Mutating a nanobody against a WbuC family cupin

The target is a cupin fold metalloprotein of the WbuC family from Atopomonas hussainii.

Target sequence: MPVQLLEPALLAELQAQAASNPRGRQHHNLHAMDEPCHRLLVVLTSDTYIAPHAHFSASKAETLLALRGRVGLTLWSADGQVQQRVLLSPEGTLGVDVPPEQFHSLIALDAQCLIFECKAGPYVPLAEHEFAHWAPREGEAGVGEFLAAECAAFAEVLDA

Starting nanobody, numbered sequentially along the chain: QVQLQESGGGLVQAGGSLRLSCAAAGRNFSPVFMGWFRQAPGKEREFVGTMIWRNGITYYADSVKGRFIISRDNAKNTVYLQMNSLKPEDTAVYYCAAYVTDEDTGRPAFYWGQGTQVTVSS

The predicted pose of the binder on its target:
């Protein structure tokens, strides 16, 4: 496998792709989908919605690092109560290691954010029970309300 | 910073229609999403609907879906709420809510309008 450098041109391209993407985000995998170790970059924009979810496989902990911009991380109980809101940034709390069965959600708190994500492979789509039942799936009714509520909550965190 | 100006509220008979507008004004900014919340007397503020600015997709609370329509004028950074088939239960102060990026810093911020009264008489 060739060495892959994460150069400024790649990062600029991902940012441009995220800006034009109707979902407001862009993934870049450094791995084949069947590899045992997944490593990827994710660009998020301020209107990106990622459905709250948890990975239930014991091997599916994931590490997230905020490489650029501020990211709002919310940790949720299984029934939808906020356990913690955390501001991730290159200058503060750099990242998080999320264990299996921990429901979590992310929003960008800058126009664009860059995240590095590492987790076990191979790729398996999230099962129905791995999505939070109290939150909308992408494209569903309720996304606008959920996103607006999280943005407002983190505006208060940032003002503290 | 950005200021939000709502207009279009008033008194209307049940079954009637009103159209609210909310214009965002300021220097060098871009909306991320804009929409409305409302607060009836003695109740908590509730979500009415929003539009994602990137793609124009709208989301509505179940209580207003099919009766209220959000539209926009991109050139004026203005969002509209067309309220049809109004019911007395729609009586509330309607607040514009906007999540807006400051293009100089790349940082979004949340803004609330001052509110406009909508009263639906039976």

Every structure and outcome here is computed, and none has been measured.

The first trial puts threonine in place of the binder's Val32 and lysine in place of Tyr99, which leaves a far weaker predicted binder. In the starting design, Val32 in CDR1 rests against the target's Ser46 and Asp47, and Tyr99 in CDR3 lies on its Cys151. The variant finds no reliable pose. A charged lysine is probably a poor cover for a cysteine, but the two mutations cannot be separated, and both are dropped.

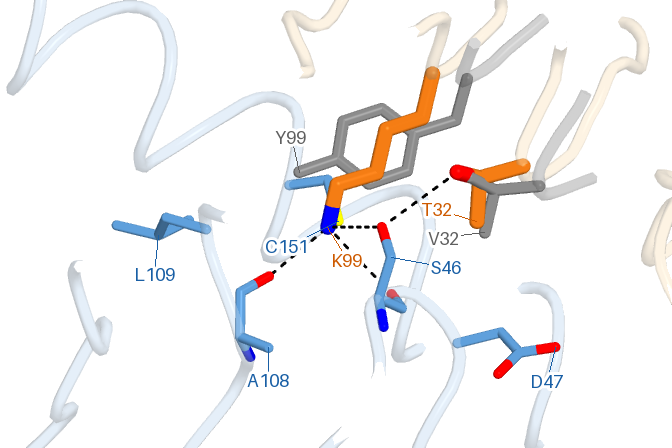
Lysine at 99 and threonine at 32 near the target's Ser46, Asp47 and Cys151, with old side chains gray, new ones orange and target residues blue. Here and below, any dashes link polar atoms that lie close in one sampled model; the text goes by what most predictions agree on, which may be fewer bonds.

Next comes serine in place of the binder's Ala109, in CDR3, and modeling suggests a gain in affinity. Neither residue makes a lasting contact with the target, so the contacts do not explain the gain. Ser109 joins the baseline.

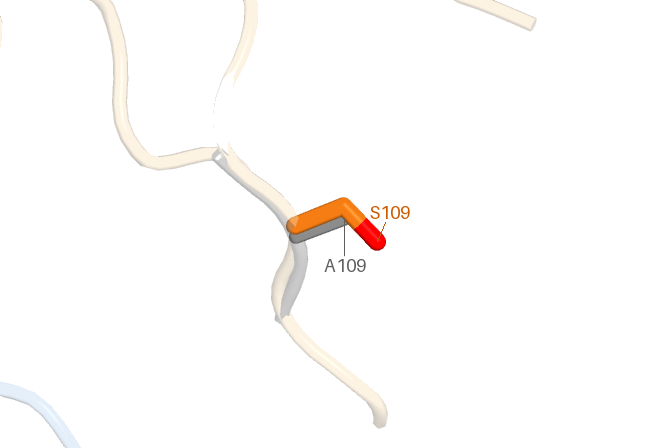
Serine in place of Ala109, with no target residue close enough to draw.

With lysine in place of both Arg54 and Thr101, predicted affinity stands far below the baseline's. Arg54, in CDR2, forms a salt bridge with the target's Asp47, hydrogen bonds to Thr45 and the Ala19 backbone, and touches Pro22 and Gly24. Thr101, in CDR3, only grazes the target's Ser46 and Ala111. No dependable pose emerges. Lysine keeps arginine's charge but lacks its spread of hydrogen bond donors, which may matter, though the new charge at 101 could equally be responsible.

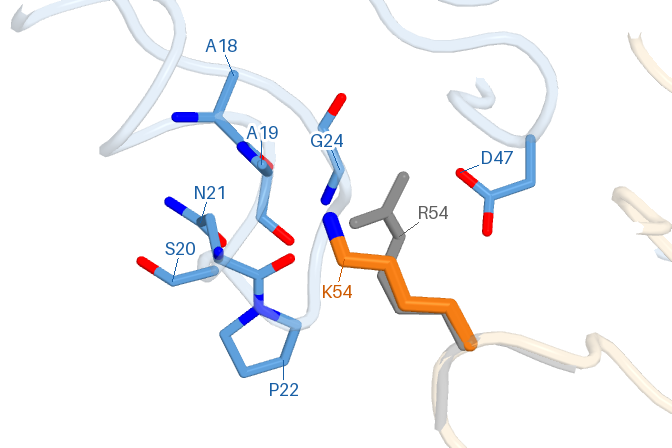
Lysine in place of Arg54, laid onto the earlier design's pose, near the target's Ala19, Pro22, Gly24 and Asp47.

Valine in place of the binder's Phe110 appears in the prediction to compromise binding severely. This CDR3 ring lies against Cys151 and Ala152 on a target helix, and without it the model cannot place the binder with confidence. Valine is also hydrophobic, but is presumably too short to cover that surface.

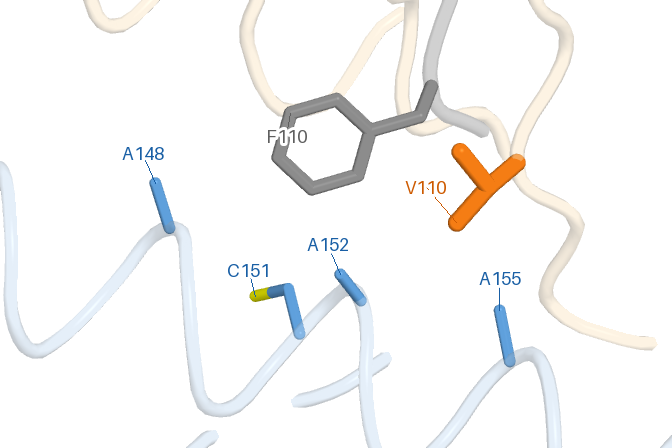
Valine in place of Phe110, beside the target's Ala148, Cys151, Ala152 and Ala155.

The fifth trial puts arginine in place of Ile57, in CDR2, and computed binding goes down sharply. Ile57 has no steady contact with the target, yet the variant has no convincing pose. The contacts offer no explanation, and isoleucine stays.

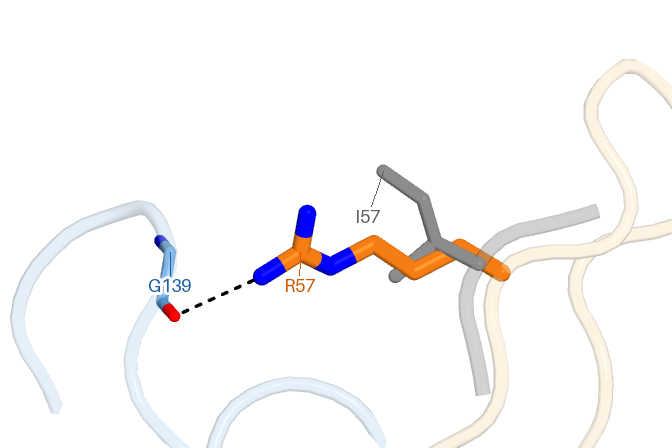
Arginine in place of Ile57, near the target's Gly139.

With leucine in place of Tyr99 and asparagine in place of Pro108, the binder's predicted affinity rises greatly. Leu99 lies on the target's Cys151, as the tyrosine did. Pro108, in CDR3, simply rested against the target's Leu109 and Asp110. Asn108 keeps that packing and adds hydrogen bonds to the target's Ser46, Arg70 and Asp110 backbone, along with a backbone-to-backbone bond to Leu109. Proline has neither a backbone NH nor a polar side chain, so asparagine plausibly suits this loop better, although the trial does not isolate it.

Elsewhere, the binder's framework residues Phe37 and Phe47 now reach the target's Ala148, and Arg54 trades its bonds to Ala19 and Thr45 and its packing against Pro22 for a bond to the Pro22 backbone. Both mutations enter the baseline.

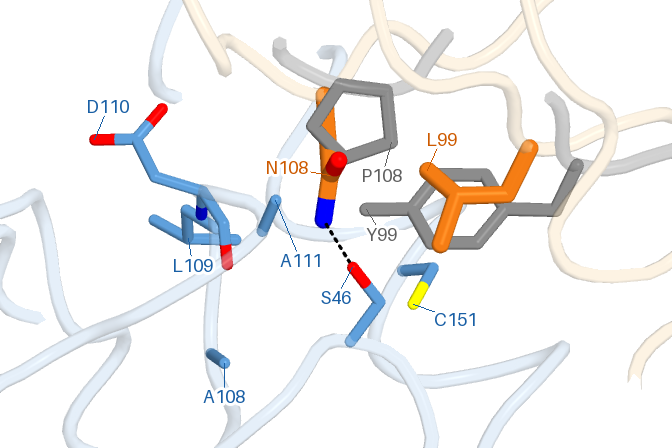
Asparagine at 108 and leucine at 99, with the target's Ser46, Leu109, Asp110, Ala111 and Cys151.

Glycine in place of Arg54 leaves a weaker predicted binder. The salt bridge to the target's Asp47 and the bond to Pro22 both go, and glycine supplies nothing in return. The binder's Ile52, Tyr59 and Leu99 also lose contact with Asp47, Val143 and Cys151, respectively. New contacts from its Asn108 and Trp112 evidently do not compensate, so the arginine seems to help seat the whole interface.

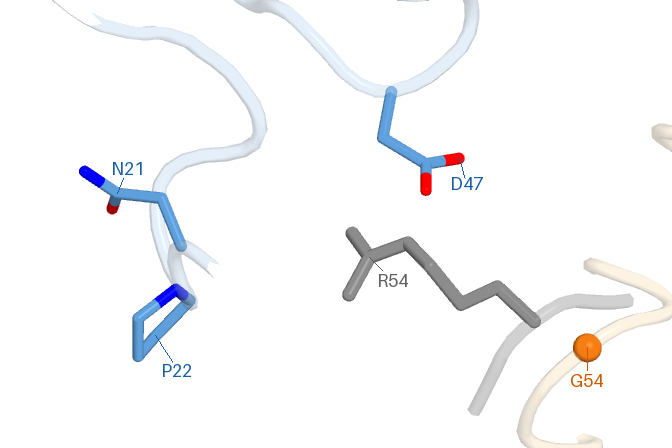
Glycine in place of Arg54, near the target's Asn21, Pro22 and Asp47.

Modeling suggests that the binder loses a great deal of affinity with lysine in place of Arg107 and leucine in place of Asn108. Arg107, in CDR3, forms a salt bridge with the target's Asp110 and lies against Arg70 despite their like charges. The variant yields no trustworthy pose. Leucine is close to asparagine in size but cannot form side-chain hydrogen bonds, a likely cost here, though the lysine may contribute.

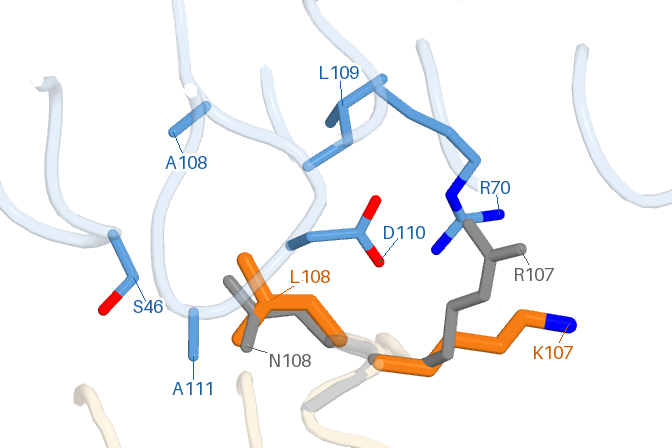
Leucine at 108 and lysine at 107, with the target's Ser46, Arg70, Leu109 and Asp110.

With lysine in place of both Val32 and Asn108, expected affinity stands far below that of the baseline. Val32 had been touching the target's Ser46, the same residue to which Asn108 hydrogen bonds, and the variant does not dock convincingly. Two long, charged side chains may be too much for a spot that accommodates compact ones.

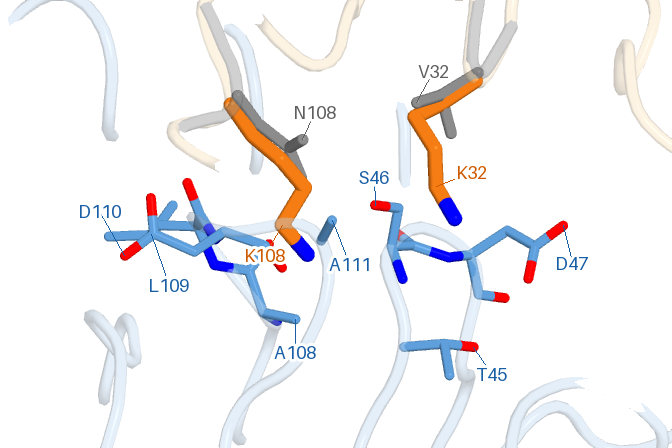
Lysines at 108 and 32, laid onto the earlier design's pose, near the target's Ser46, Asp47, Leu109 and Asp110.

The tenth trial combines glutamine in place of Thr50 with lysine in place of Asn108, and in the model this appears to damage binding badly. Thr50, in CDR2, sits against the target's Gly144, where a longer side chain may not fit. Again there is no reliable pose. Lys108 is common to this trial and the previous one, which makes it suspect, but it is never tested alone.

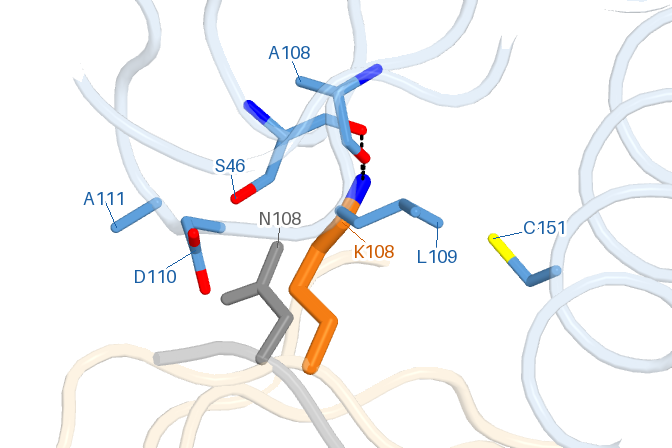
Lysine in place of Asn108, near the target's Ser46, Leu109, Asp110 and Ala111.

For arginine in place of Ile57 together with serine in place of Asn108, predicted binding falls a long way. This time there is a pose. Arg57 bonds to the backbone of the target's Gly139, and Arg54 shifts from Pro22 back to Ala19 and Thr45. Ser108 retains the backbone bond to the target's Arg70 and the packing against Asp110, and adds a bond to the Ala111 backbone, but loses the hydrogen bonds to Ser46, Leu109 and Asp110. Serine may be too short, but Arg57 was already very costly alone and could account for the drop.

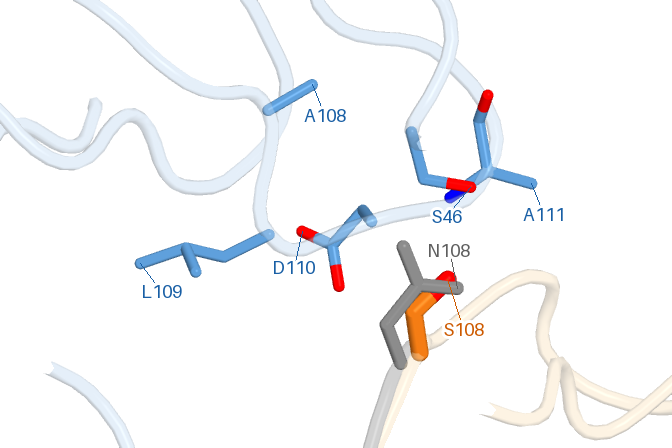
Serine in place of Asn108, with the target's Ser46, Leu109, Asp110 and Ala111.

With phenylalanine in place of Ile52 and leucine in place of Phe110, the binder's modeled affinity falls. In CDR2, Ile52 touched the target's Asp47, whereas Phe52 lies against Gly144 and Leu147. Leu110 keeps the ring's contacts with the target's Ala152 and Ala155 but misses Cys151, and the binder's Leu99 comes off that cysteine too. Uncovering Cys151 is a plausible cause, though either mutation could be behind it.

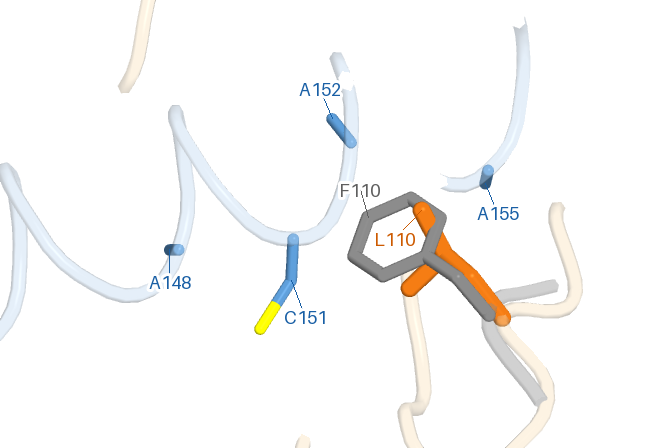
Leucine in place of Phe110, beside the target's Cys151, Ala152 and Ala155.

Tyrosine in place of Leu99, along with serine in place of Asp102, leaves a stronger predicted binder. The restored tyrosine still covers the target's Cys151 and now hydrogen bonds to the backbone of its Ala108, which leucine's side chain cannot do and the starting tyrosine did not. Position 102, in CDR3, has no steady contact before or after, though removing its charge could act indirectly. The binder's Thr101 gains a bond to Ser46, while Arg107 loses its salt bridge and Phe47 and Phe110 slip off Ala148 and Ala155. Both mutations are carried forward. Since leucine proves dispensable, the earlier large gain more likely came from Asn108.

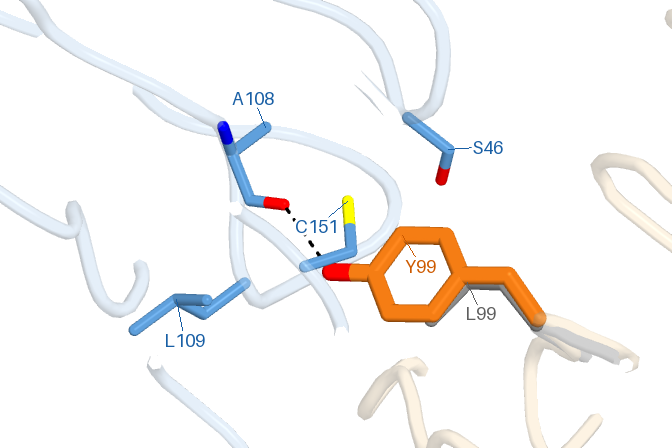
Tyrosine in place of Leu99, with the target's Ser46, Ala108, Leu109 and Cys151.

Modeling suggests a large loss of affinity with glycine in place of the binder's Phe110. Its contacts with the target's Cys151 and Ala152 vanish, and Phe47 regaining Ala148 does not make up for them. Like the valine, this single mutation points to a need for a large side chain over the helix.

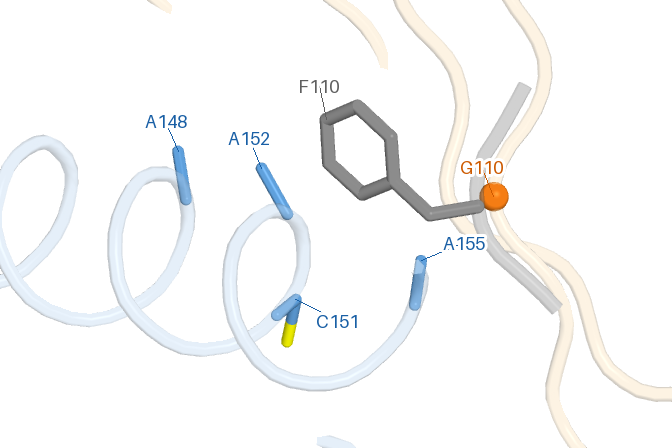
Glycine in place of Phe110, beside the target's Ala148, Cys151, Ala152 and Ala155.

After methionine in place of Tyr59 and tyrosine in place of Phe110, computed affinity stands below the baseline's. Met59, in CDR2, touches the same target residues as the tyrosine did, Ala141, Val143 and Gly144. Tyr110 keeps Cys151 and Ala152 and even adds a hydrogen bond to the Ala148 backbone. The contacts do not explain the loss or show which mutation causes it, and neither is kept.

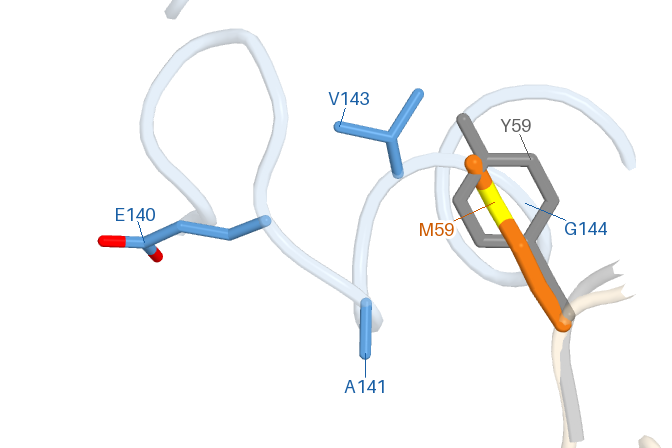
Methionine in place of Tyr59, with the target's Ala141, Val143 and Gly144.

Tryptophan in place of Phe33, in CDR1, appears about neutral for predicted binding. The larger ring still lies on the target's Ala148 and Cys151 but gives up Leu147. The binder's Thr50 comes off Gly144, while Phe110 regains Ala155. These exchanges seem to cancel, and the baseline keeps phenylalanine.

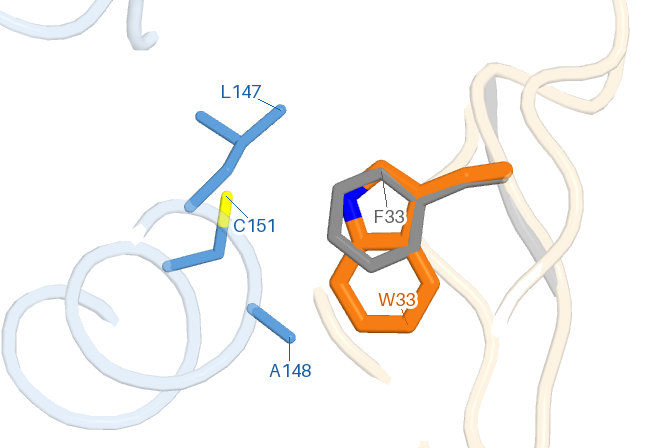
Tryptophan in place of Phe33, beside the target's Leu147, Ala148 and Cys151.

The best design overall is the one from the thirteenth trial, with serine in place of Asp102, asparagine in place of Pro108 and serine in place of Ala109. It is predicted to bind far better than the starting nanobody, with a confidently modeled interface.

Final sequence: QVQLQESGGGLVQAGGSLRLSCAAAGRNFSPVFMGWFRQAPGKEREFVGTMIWRNGITYYADSVKGRFIISRDNAKNTVYLQMNSLKPEDTAVYYCAAYVTSEDTGRNSFYWGQGTQVTVSS

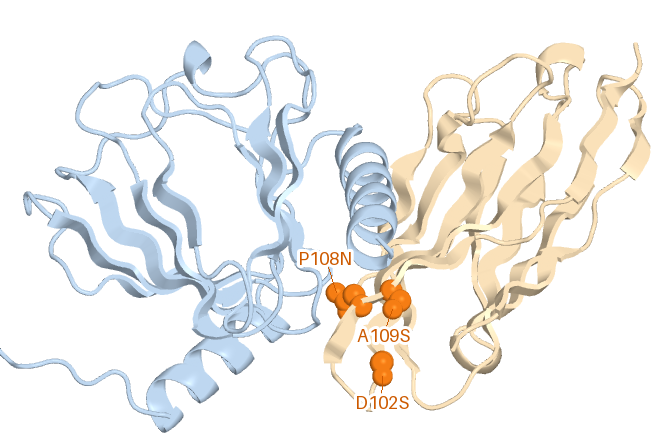
The final complex, with the target pale blue, the binder pale orange and the side chains that differ from the start as orange spheres.

The predictions favor a binder that covers the target's helical surface from Val143 to Ala152 with largely aromatic side chains. Phe110 has the clearest support, and Tyr99 joins it over Cys151 while bonding to the target's Ala108. Phe33, which tolerates tryptophan, completes the cover with Phe37, Phe47, Thr50 and Tyr59. Against the target's loops, the models favor specific polar partners: arginine at binder position 54 for Asp47 and the Pro22 backbone, and asparagine at 108 for Ser46, Arg70 and Leu109. Serine at binder position 109 helps for reasons the contacts do not show, and serine at 102 arrives only alongside another mutation.

The predictions argue against shrinking the binder's Phe110, stripping Arg54 of its side chain or putting arginine at 57. Every variant with a new lysine or a replacement for Asn108 also fares far worse, although each of those carries two mutations. An extra hydrogen bond does not by itself guarantee better predicted binding.